# Designing a nanobody against an ACB domain-containing protein

The target is an ACB domain-containing protein from Ditrysia.

Target sequence: MSLDEQFSKVSTSVRNWKTTPSNDENLALYSLYKQATIGDVNIAEPSGMVENAKFKAWSGRKGISQDDAKKQYIDLAEKLAPKYA

Starting nanobody, numbered sequentially along the chain: EVQLVESGGGLVQPGGSLRLSCAASGFDDPYYYISWVRQAPGKGLEWIGRINADGIARYNPSLKSLVTISRDNSKNTLYLQMNSLRAEDTATYYCARGDLIFAKNPYGTDGLQYWGQGTTVTVSS

The predicted pose of the binder on its target:
């Protein structure tokens, strides 16, 4: 299974876990997902509490390559799966 | 920008069926869900159910046997199929988008950020 195929399968599974991870765990997963799929943050800092939190988490991944972000996403998801899957 | 447009409302006889559509655009990642919500005249909002970017639906238990929520990714469209319609199903029907990351109570109308204009369904003889 290629890295891209594994990332796609794992990320779909995470969004459909039985139990919702904490906000911090979800932001960690979300930020790696954005870094993996888009790369470095490419939007201006938004207003709004939710949108700003998502932006700051994604900005914190700046410089991580898309492939490395995919690997890190998969590793984090596997670590969290026993608690939430 | 997120945009949601409902269609397919109209007059239907009791016992009939109707499929509503929600044309949806402006999504740049899968961390959202779309809910169907209705409001009968003079009543509050009632959550019908939701569907996520991966096509997994969740339903209000009291309506689960009467409705089906689906999506067609090739058309960027969500559907609400309603069967065995009754006069009490007369309402304005909305699709609305919520955030999946911070969804502490995802089975309701709280936290829905973007709303369509609504489509009206009238169930009458």

All structures and binding outcomes here are computed predictions, and none comes from an experiment.

## CDR1 and the target's Lys34

What does Asp29Asn/Tyr114Ile do, given that the binder's Asp29 forms a salt bridge with target Lys34 and its Tyr114, in CDR3, grazes target Glu51?

This mutant is predicted to bind much more weakly than the starting design, which remains the current lead. Neither new residue holds a lasting contact. Asparagine keeps aspartate's shape without its charge, so the lost salt bridge is a plausible cause, though Tyr114Ile may contribute.

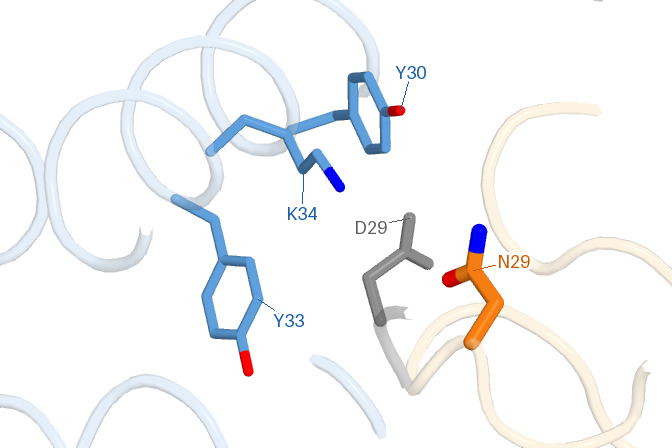
Asp29Asn is shown with the old side chain in gray, the new one in orange, and target Tyr30, Tyr33 and Lys34 in blue. Dashes in these pictures mark polar contacts in a single prediction; the discussion ignores those that don't recur across predictions.

What if Asp29Val alone puts a hydrophobic side chain in place of that partner for target Lys34?

Predicted affinity decreases sharply. Valine rests against target Tyr30, Tyr33 and Lys34, and the binder's Pro30 gains a backbone hydrogen bond to target Arg15. These contacts apparently cannot make up for the missing charge pair.

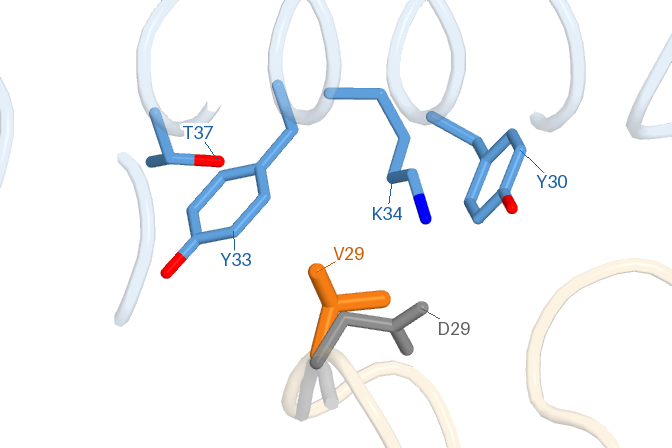
Asp29Val is shown with target Tyr30, Tyr33, Lys34 and Thr37.

## CDR3 and the target helix around Asn26

How does Lys104Arg fare, where the binder's lysine only brushes target Asn23?

Predicted affinity is about the same, and the substitution is not kept. Arginine finds no stable partner, so the exchange probably just trades one loosely placed positive charge for another.

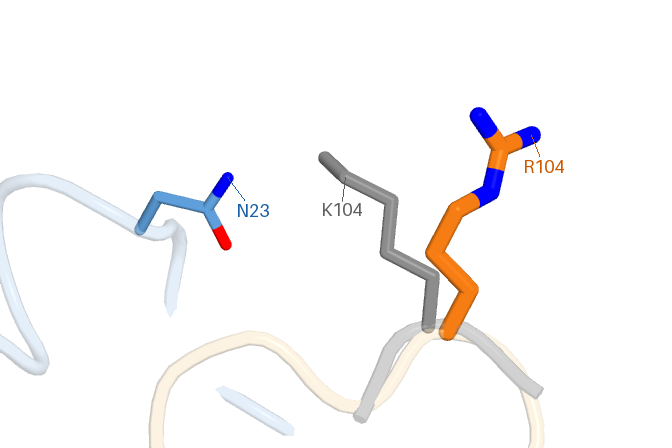
Lys104Arg is shown with target Asn23.

What follows from Ile101Trp/Lys104Ser/Gln113Lys? The binder's Ile101 lies against target Asn26, Leu27, Tyr30 and Lys54, with a backbone hydrogen bond to Asn26. Its Lys104 and Gln113 skim target Asn23 and Glu51, respectively.

The mutant is expected to be a much weaker binder. Trp101 keeps the backbone bond but trades target Leu27 for Leu29 and Tyr33. Ser104 has no lasting contact, and Lys113 forms a salt bridge with target Glu51. The binder's Tyr31 also loses its packing with target Tyr30, suggesting that the bulky indole disturbs its neighbors, although its effect is not isolated.

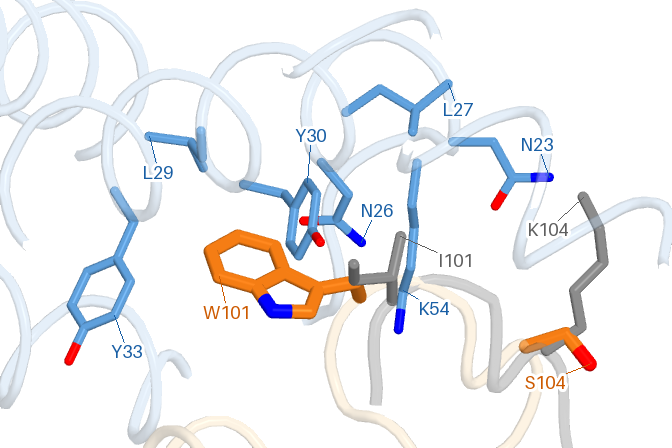
Ile101Trp and Lys104Ser are shown with target Asn23, Asn26, Leu27, Leu29, Tyr30, Tyr33 and Lys54.

## Around the target's Arg15 and Asn16

What happens with Pro30Tyr/Tyr31Phe/Asn52Thr? The binder's Pro30 and Tyr31 both meet target Arg15 and Tyr33, and Tyr31 also touches target Tyr30 and hydrogen-bonds to target Tyr73. In CDR2, Asn52 hydrogen-bonds to target Asn16.

By the score, this mutant is far inferior. The binder's new Tyr30 takes over the bond to target Tyr73, but Phe31 retains only target Tyr30, and Thr52 hardly reaches target Arg15 and Asn16. The binder's Asp29 loses its salt bridge too. Removing a rigid proline may rearrange CDR1, but any of the substitutions could be responsible.

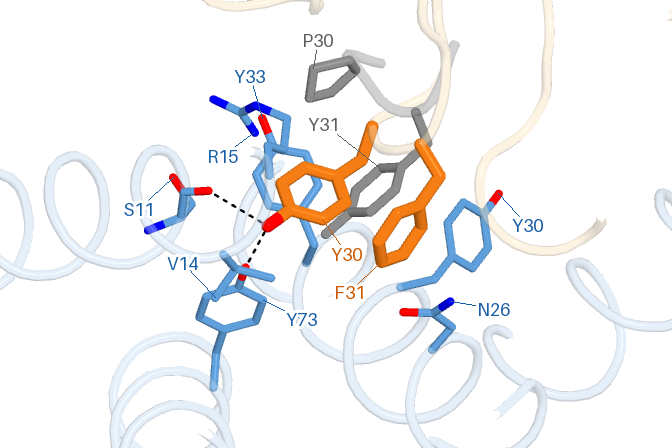
Pro30Tyr and Tyr31Phe are shown with target residues including Arg15, Tyr30, Tyr33 and Tyr73.

What does Asp54Leu do in CDR2, where the aspartate forms a salt bridge with target Arg15, hydrogen-bonds to target Asn16 and touches target Thr12?

Predicted affinity decreases greatly. The complex cannot be modelled reliably, so the new contacts are unknown. Leucine offers neither a charge nor side-chain hydrogen bonds, which probably makes it a poor match for this polar patch.

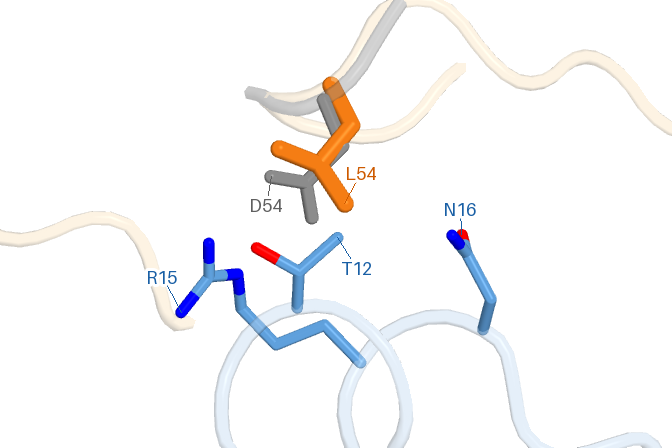
Asp54Leu is shown with target Thr12, Arg15 and Asn16.

## CDR3 and the target's Lys54

How does Asp99Gln/Lys104Leu compare, given that the binder's Asp99 pairs with the charge of target Lys54 and its Lys104 grazes target Asn23?

It is predicted to bind far more weakly, again without a dependable placement on the target. Neutralizing Asp99 is the likelier cause, since Lys104 makes so little contact, but the two effects cannot be separated.

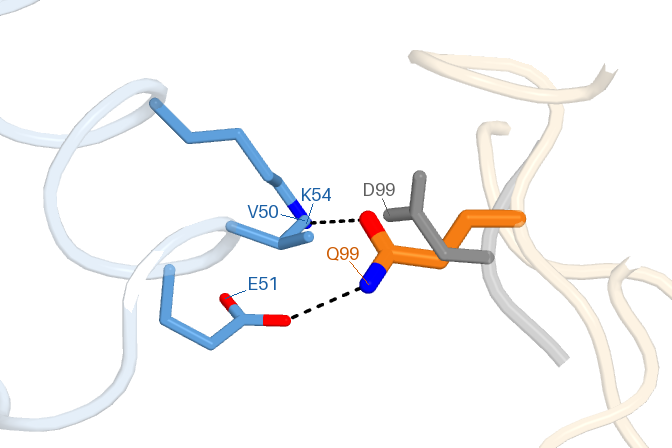
Asp99Gln is shown with target Val50, Glu51 and Lys54.

What comes of Ile101Val, which trims a carbon from the binder side chain lying against target Asn26, Leu27, Tyr30 and Lys54?

The mutant is predicted to bind more tightly and becomes the current lead. Valine keeps the backbone bond and the packing, except with target Lys54. Elsewhere, the binder's Asp29 gains a hydrogen bond to target Tyr30, its Asp99 settles against target Lys54, and its Phe102 reaches target Ala53. A smaller branched residue may let the surrounding loops sit closer.

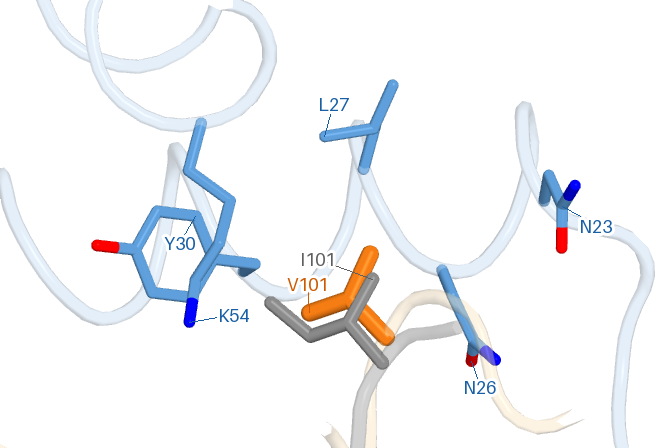
Ile101Val is shown with target Asn23, Asn26, Leu27, Tyr30 and Lys54.

## CDR2 and the flanks of CDR3

What is the effect of Asp54Gly/Arg58Ser, where the binder's Asp54 engages target Thr12, Arg15 and Asn16, and its Arg58 just reaches Asn16?

This mutant is expected to be a weaker binder than the current lead and is dropped. Neither new residue keeps a steady contact. As with leucine at binder position 54, the likely cost is the loss of the carboxylate facing target Arg15.

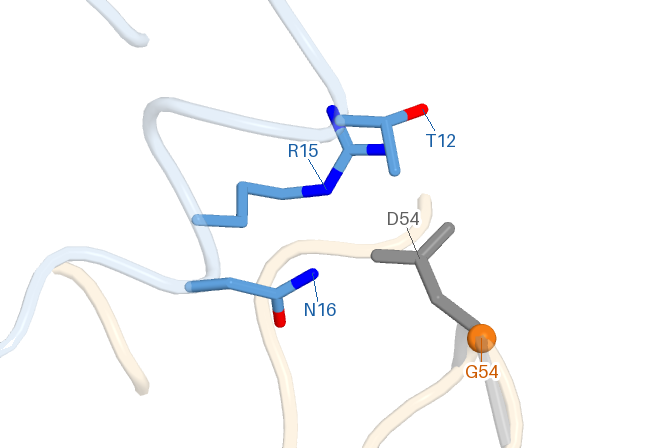
Asp54Gly is shown with target Thr12, Arg15 and Asn16.

What about Ala103Asp/Gln113Leu, at binder positions that only skim target Thr20 and Val50, respectively?

Predicted affinity increases, and both substitutions join the current lead. Asp103 stays marginal, while Leu113 now nestles against target Val50. That hydrophobic pairing may explain the gain, though it is not tested alone. The gain comes despite lost contacts between binder Asp29 and target Tyr30, and between binder Asp54 and target Thr12.

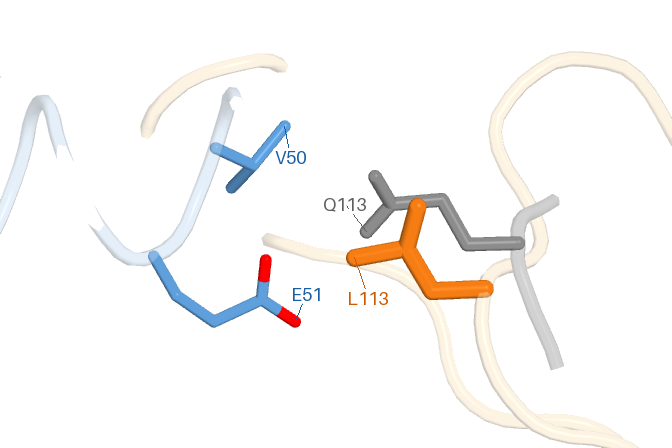
Gln113Leu is shown with target Val50 and Glu51.

How does Lys104Arg/Gly108Ser/Tyr114Asp fare? In the current lead, Lys104 brushes target Asn23, Gly108 has no lasting contact, and Tyr114 hydrogen-bonds to target Glu51.

The mutant is superior by the score, and all three substitutions carry forward. Arg104 hydrogen-bonds to target Asn23 and the backbone of target Pro21, and lies along target Ser22. Ser108 and Asp114 hold no steady contacts. The binder's Arg97 gains a salt bridge with target Glu51, its Leu100 gains a backbone bond to target Asn26, and its Asp29 regains the bond to target Tyr30. Since Lys104Arg alone makes little difference in the starting design, any benefit from it probably depends on other substitutions.

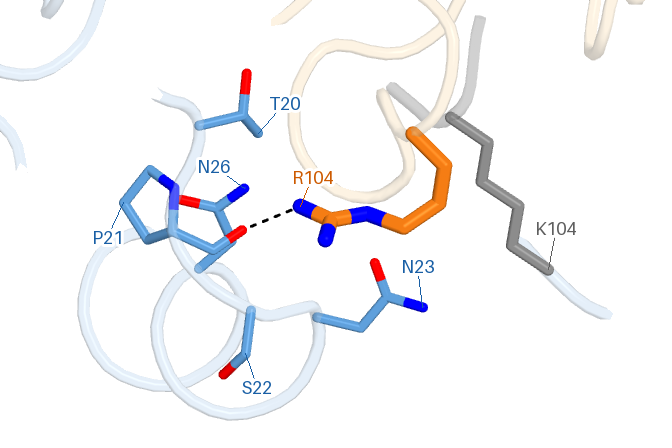
Lys104Arg is shown with target Thr20, Pro21, Ser22, Asn23 and Asn26.

## CDR1 and the target's tyrosines

What does Tyr31Met/Arg58Gln do? The binder's Tyr31 sits among target Arg15, Tyr30 and Tyr33 and hydrogen-bonds to target Tyr73, while its Arg58 now grazes target Trp17.

A much weaker binder is expected. Met31 loses target Tyr33 and Tyr73, Gln58 has no stable partner, and several CDR3 contacts disappear. A flexible methionine probably fills this aromatic site less well than a flat ring, though Arg58Gln may share the cost.

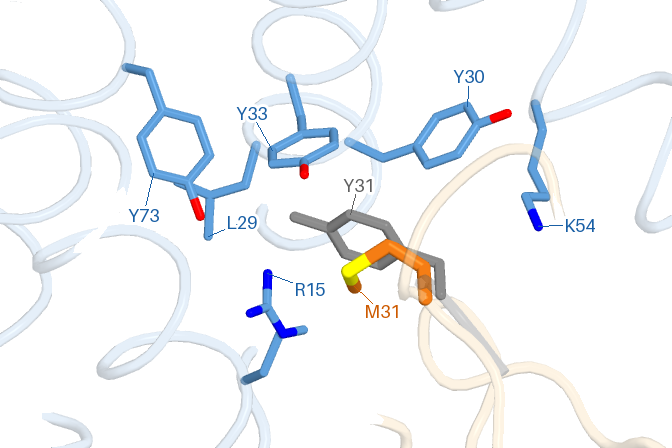
Tyr31Met is shown with target residues including Arg15, Tyr30, Tyr33 and Tyr73.

What happens when Tyr31Phe/Asp54Lys removes the hydroxyl that bonds to target Tyr73 and reverses the charge facing target Arg15 and Asn16?

Predicted affinity decreases steeply. Phe31 keeps the ring's packing but lacks the hydrogen bond. The binder's new Lys54 lies against target Arg15 without aspartate's polar bonds, and its Asn52 lets go of target Asn16. Bringing positive charges together is a likely penalty, although the hydroxyl's share is unknown.

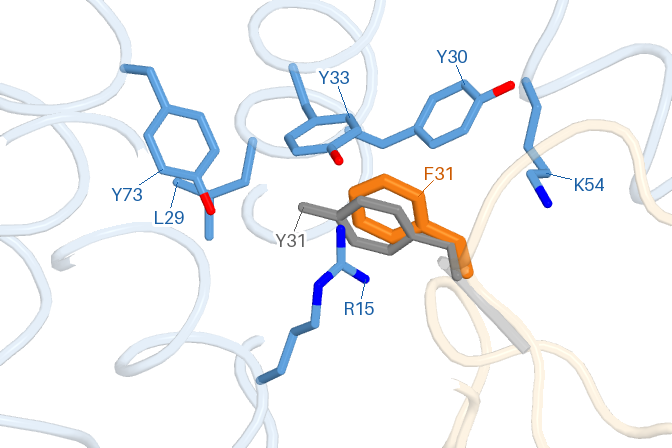
Tyr31Phe is shown with target residues including Arg15, Tyr30, Tyr33 and Tyr73.

And what of Tyr31Trp/Arg104Lys, which enlarges the ring among the target's tyrosines and replaces the arginine contacting target Pro21, Ser22 and Asn23?

The mutant is predicted to bind about as tightly, and the current lead stands. Trp31 meets target Leu29, Tyr30 and Tyr33 without bonding to Tyr73, while Lys104 only brushes target Asn23. The binder's Arg58 gains a bond to the backbone of target Trp17, and its Asp54 loses the bond to target Asn16. Broad aromatic packing may compensate for the lost bonds, or the substitutions may offset each other.

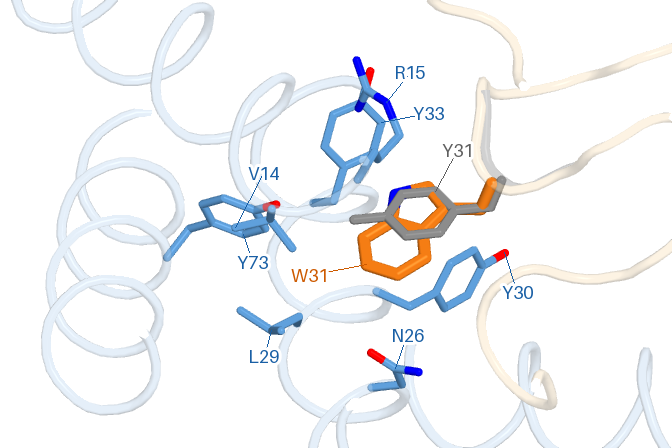
Tyr31Trp is shown with target residues including Arg15, Leu29, Tyr30, Tyr33 and Tyr73.

## Polar CDR2 and hydrophobic CDR3 contacts

How does Asn52Tyr affect the binder, whose asparagine hydrogen-bonds to target Asn16?

The result is far inferior by the score. Tyr52 scarcely meets target Asn16, binder Asp54 loses its salt bridge with target Arg15, and binder Arg104 loses target Pro21 and Ser22. The ring seems too large for this compact polar network.

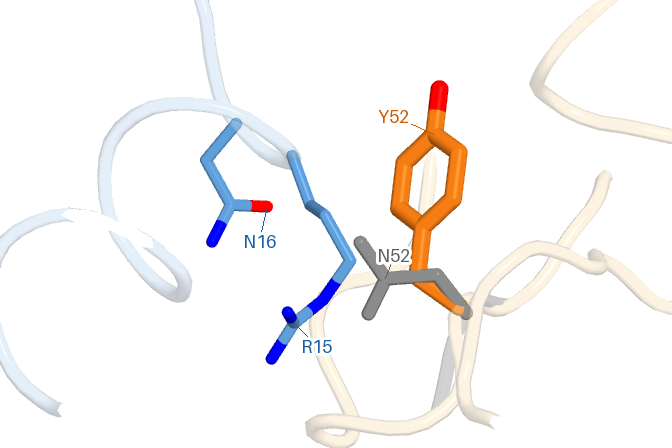
Asn52Tyr is shown with target Arg15 and Asn16.

What results from Val101His/Phe102Val? In the current lead, Val101 touches target Asn26, Leu27, Tyr30 and Lys54, and Phe102 covers target Asn23, Leu27, Val50 and Ala53.

This mutant is predicted to bind much more weakly and is not kept. His101 retains the backbone bond to target Asn26 but rests only against target Tyr30, and Val102 reaches only target Leu27 and Val50. A more polar residue beside a smaller one probably leaves this largely hydrophobic surface poorly covered.

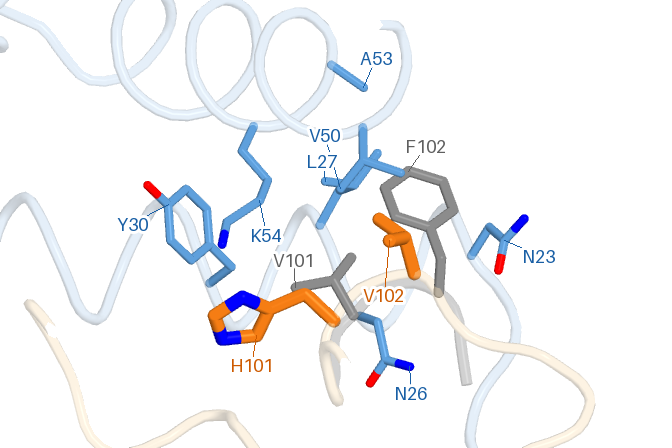
Val101His/Phe102Val is shown with target Asn23, Asn26, Leu27, Tyr30, Val50, Ala53 and Lys54.

## The whole interface

The best design carries Ile101Val/Ala103Asp/Lys104Arg/Gly108Ser/Gln113Leu/Tyr114Asp. It is predicted to bind far more tightly than the starting nanobody, with a confidently modelled interface.

Final sequence: EVQLVESGGGLVQPGGSLRLSCAASGFDDPYYYISWVRQAPGKGLEWIGRINADGIARYNPSLKSLVTISRDNSKNTLYLQMNSLRAEDTATYYCARGDLVFDRNPYSTDGLLDWGQGTTVTVSS

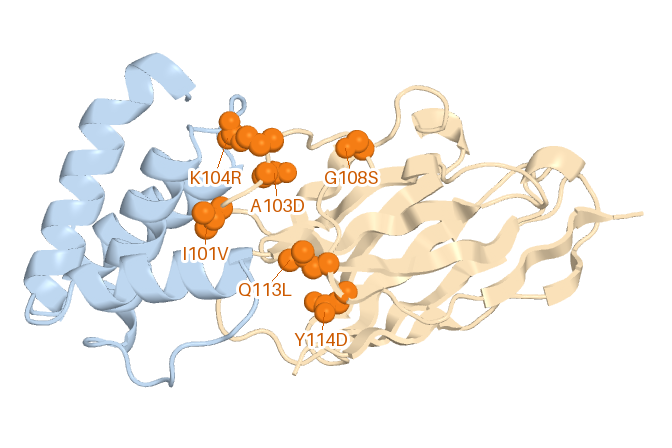
The final complex is shown with the target in pale blue, the binder in pale orange, and side chains that differ from the start as orange spheres.

The predictions favor aspartates at binder positions 29, 54 and 99, facing target Lys34, Arg15 and Lys54, respectively. They also favor keeping the binder's compact Asn52 beside target Asn16, and its Pro30 next to an aromatic residue at 31, where tyrosine fits and tryptophan appears tolerable.

In CDR3, they favor a small branched valine at 101 and a broad hydrophobic phenylalanine at 102 over target Leu27 and its neighbors. Leucine at 113 near target Val50 and arginine at 104 near target Asn23 extend the interface, though both are supported only in combination with other substitutions.

The predictions argue against neutralizing or reversing the three acidic anchors, adding bulk at binder positions 52 or 101, and giving up the rings at 31 or 102.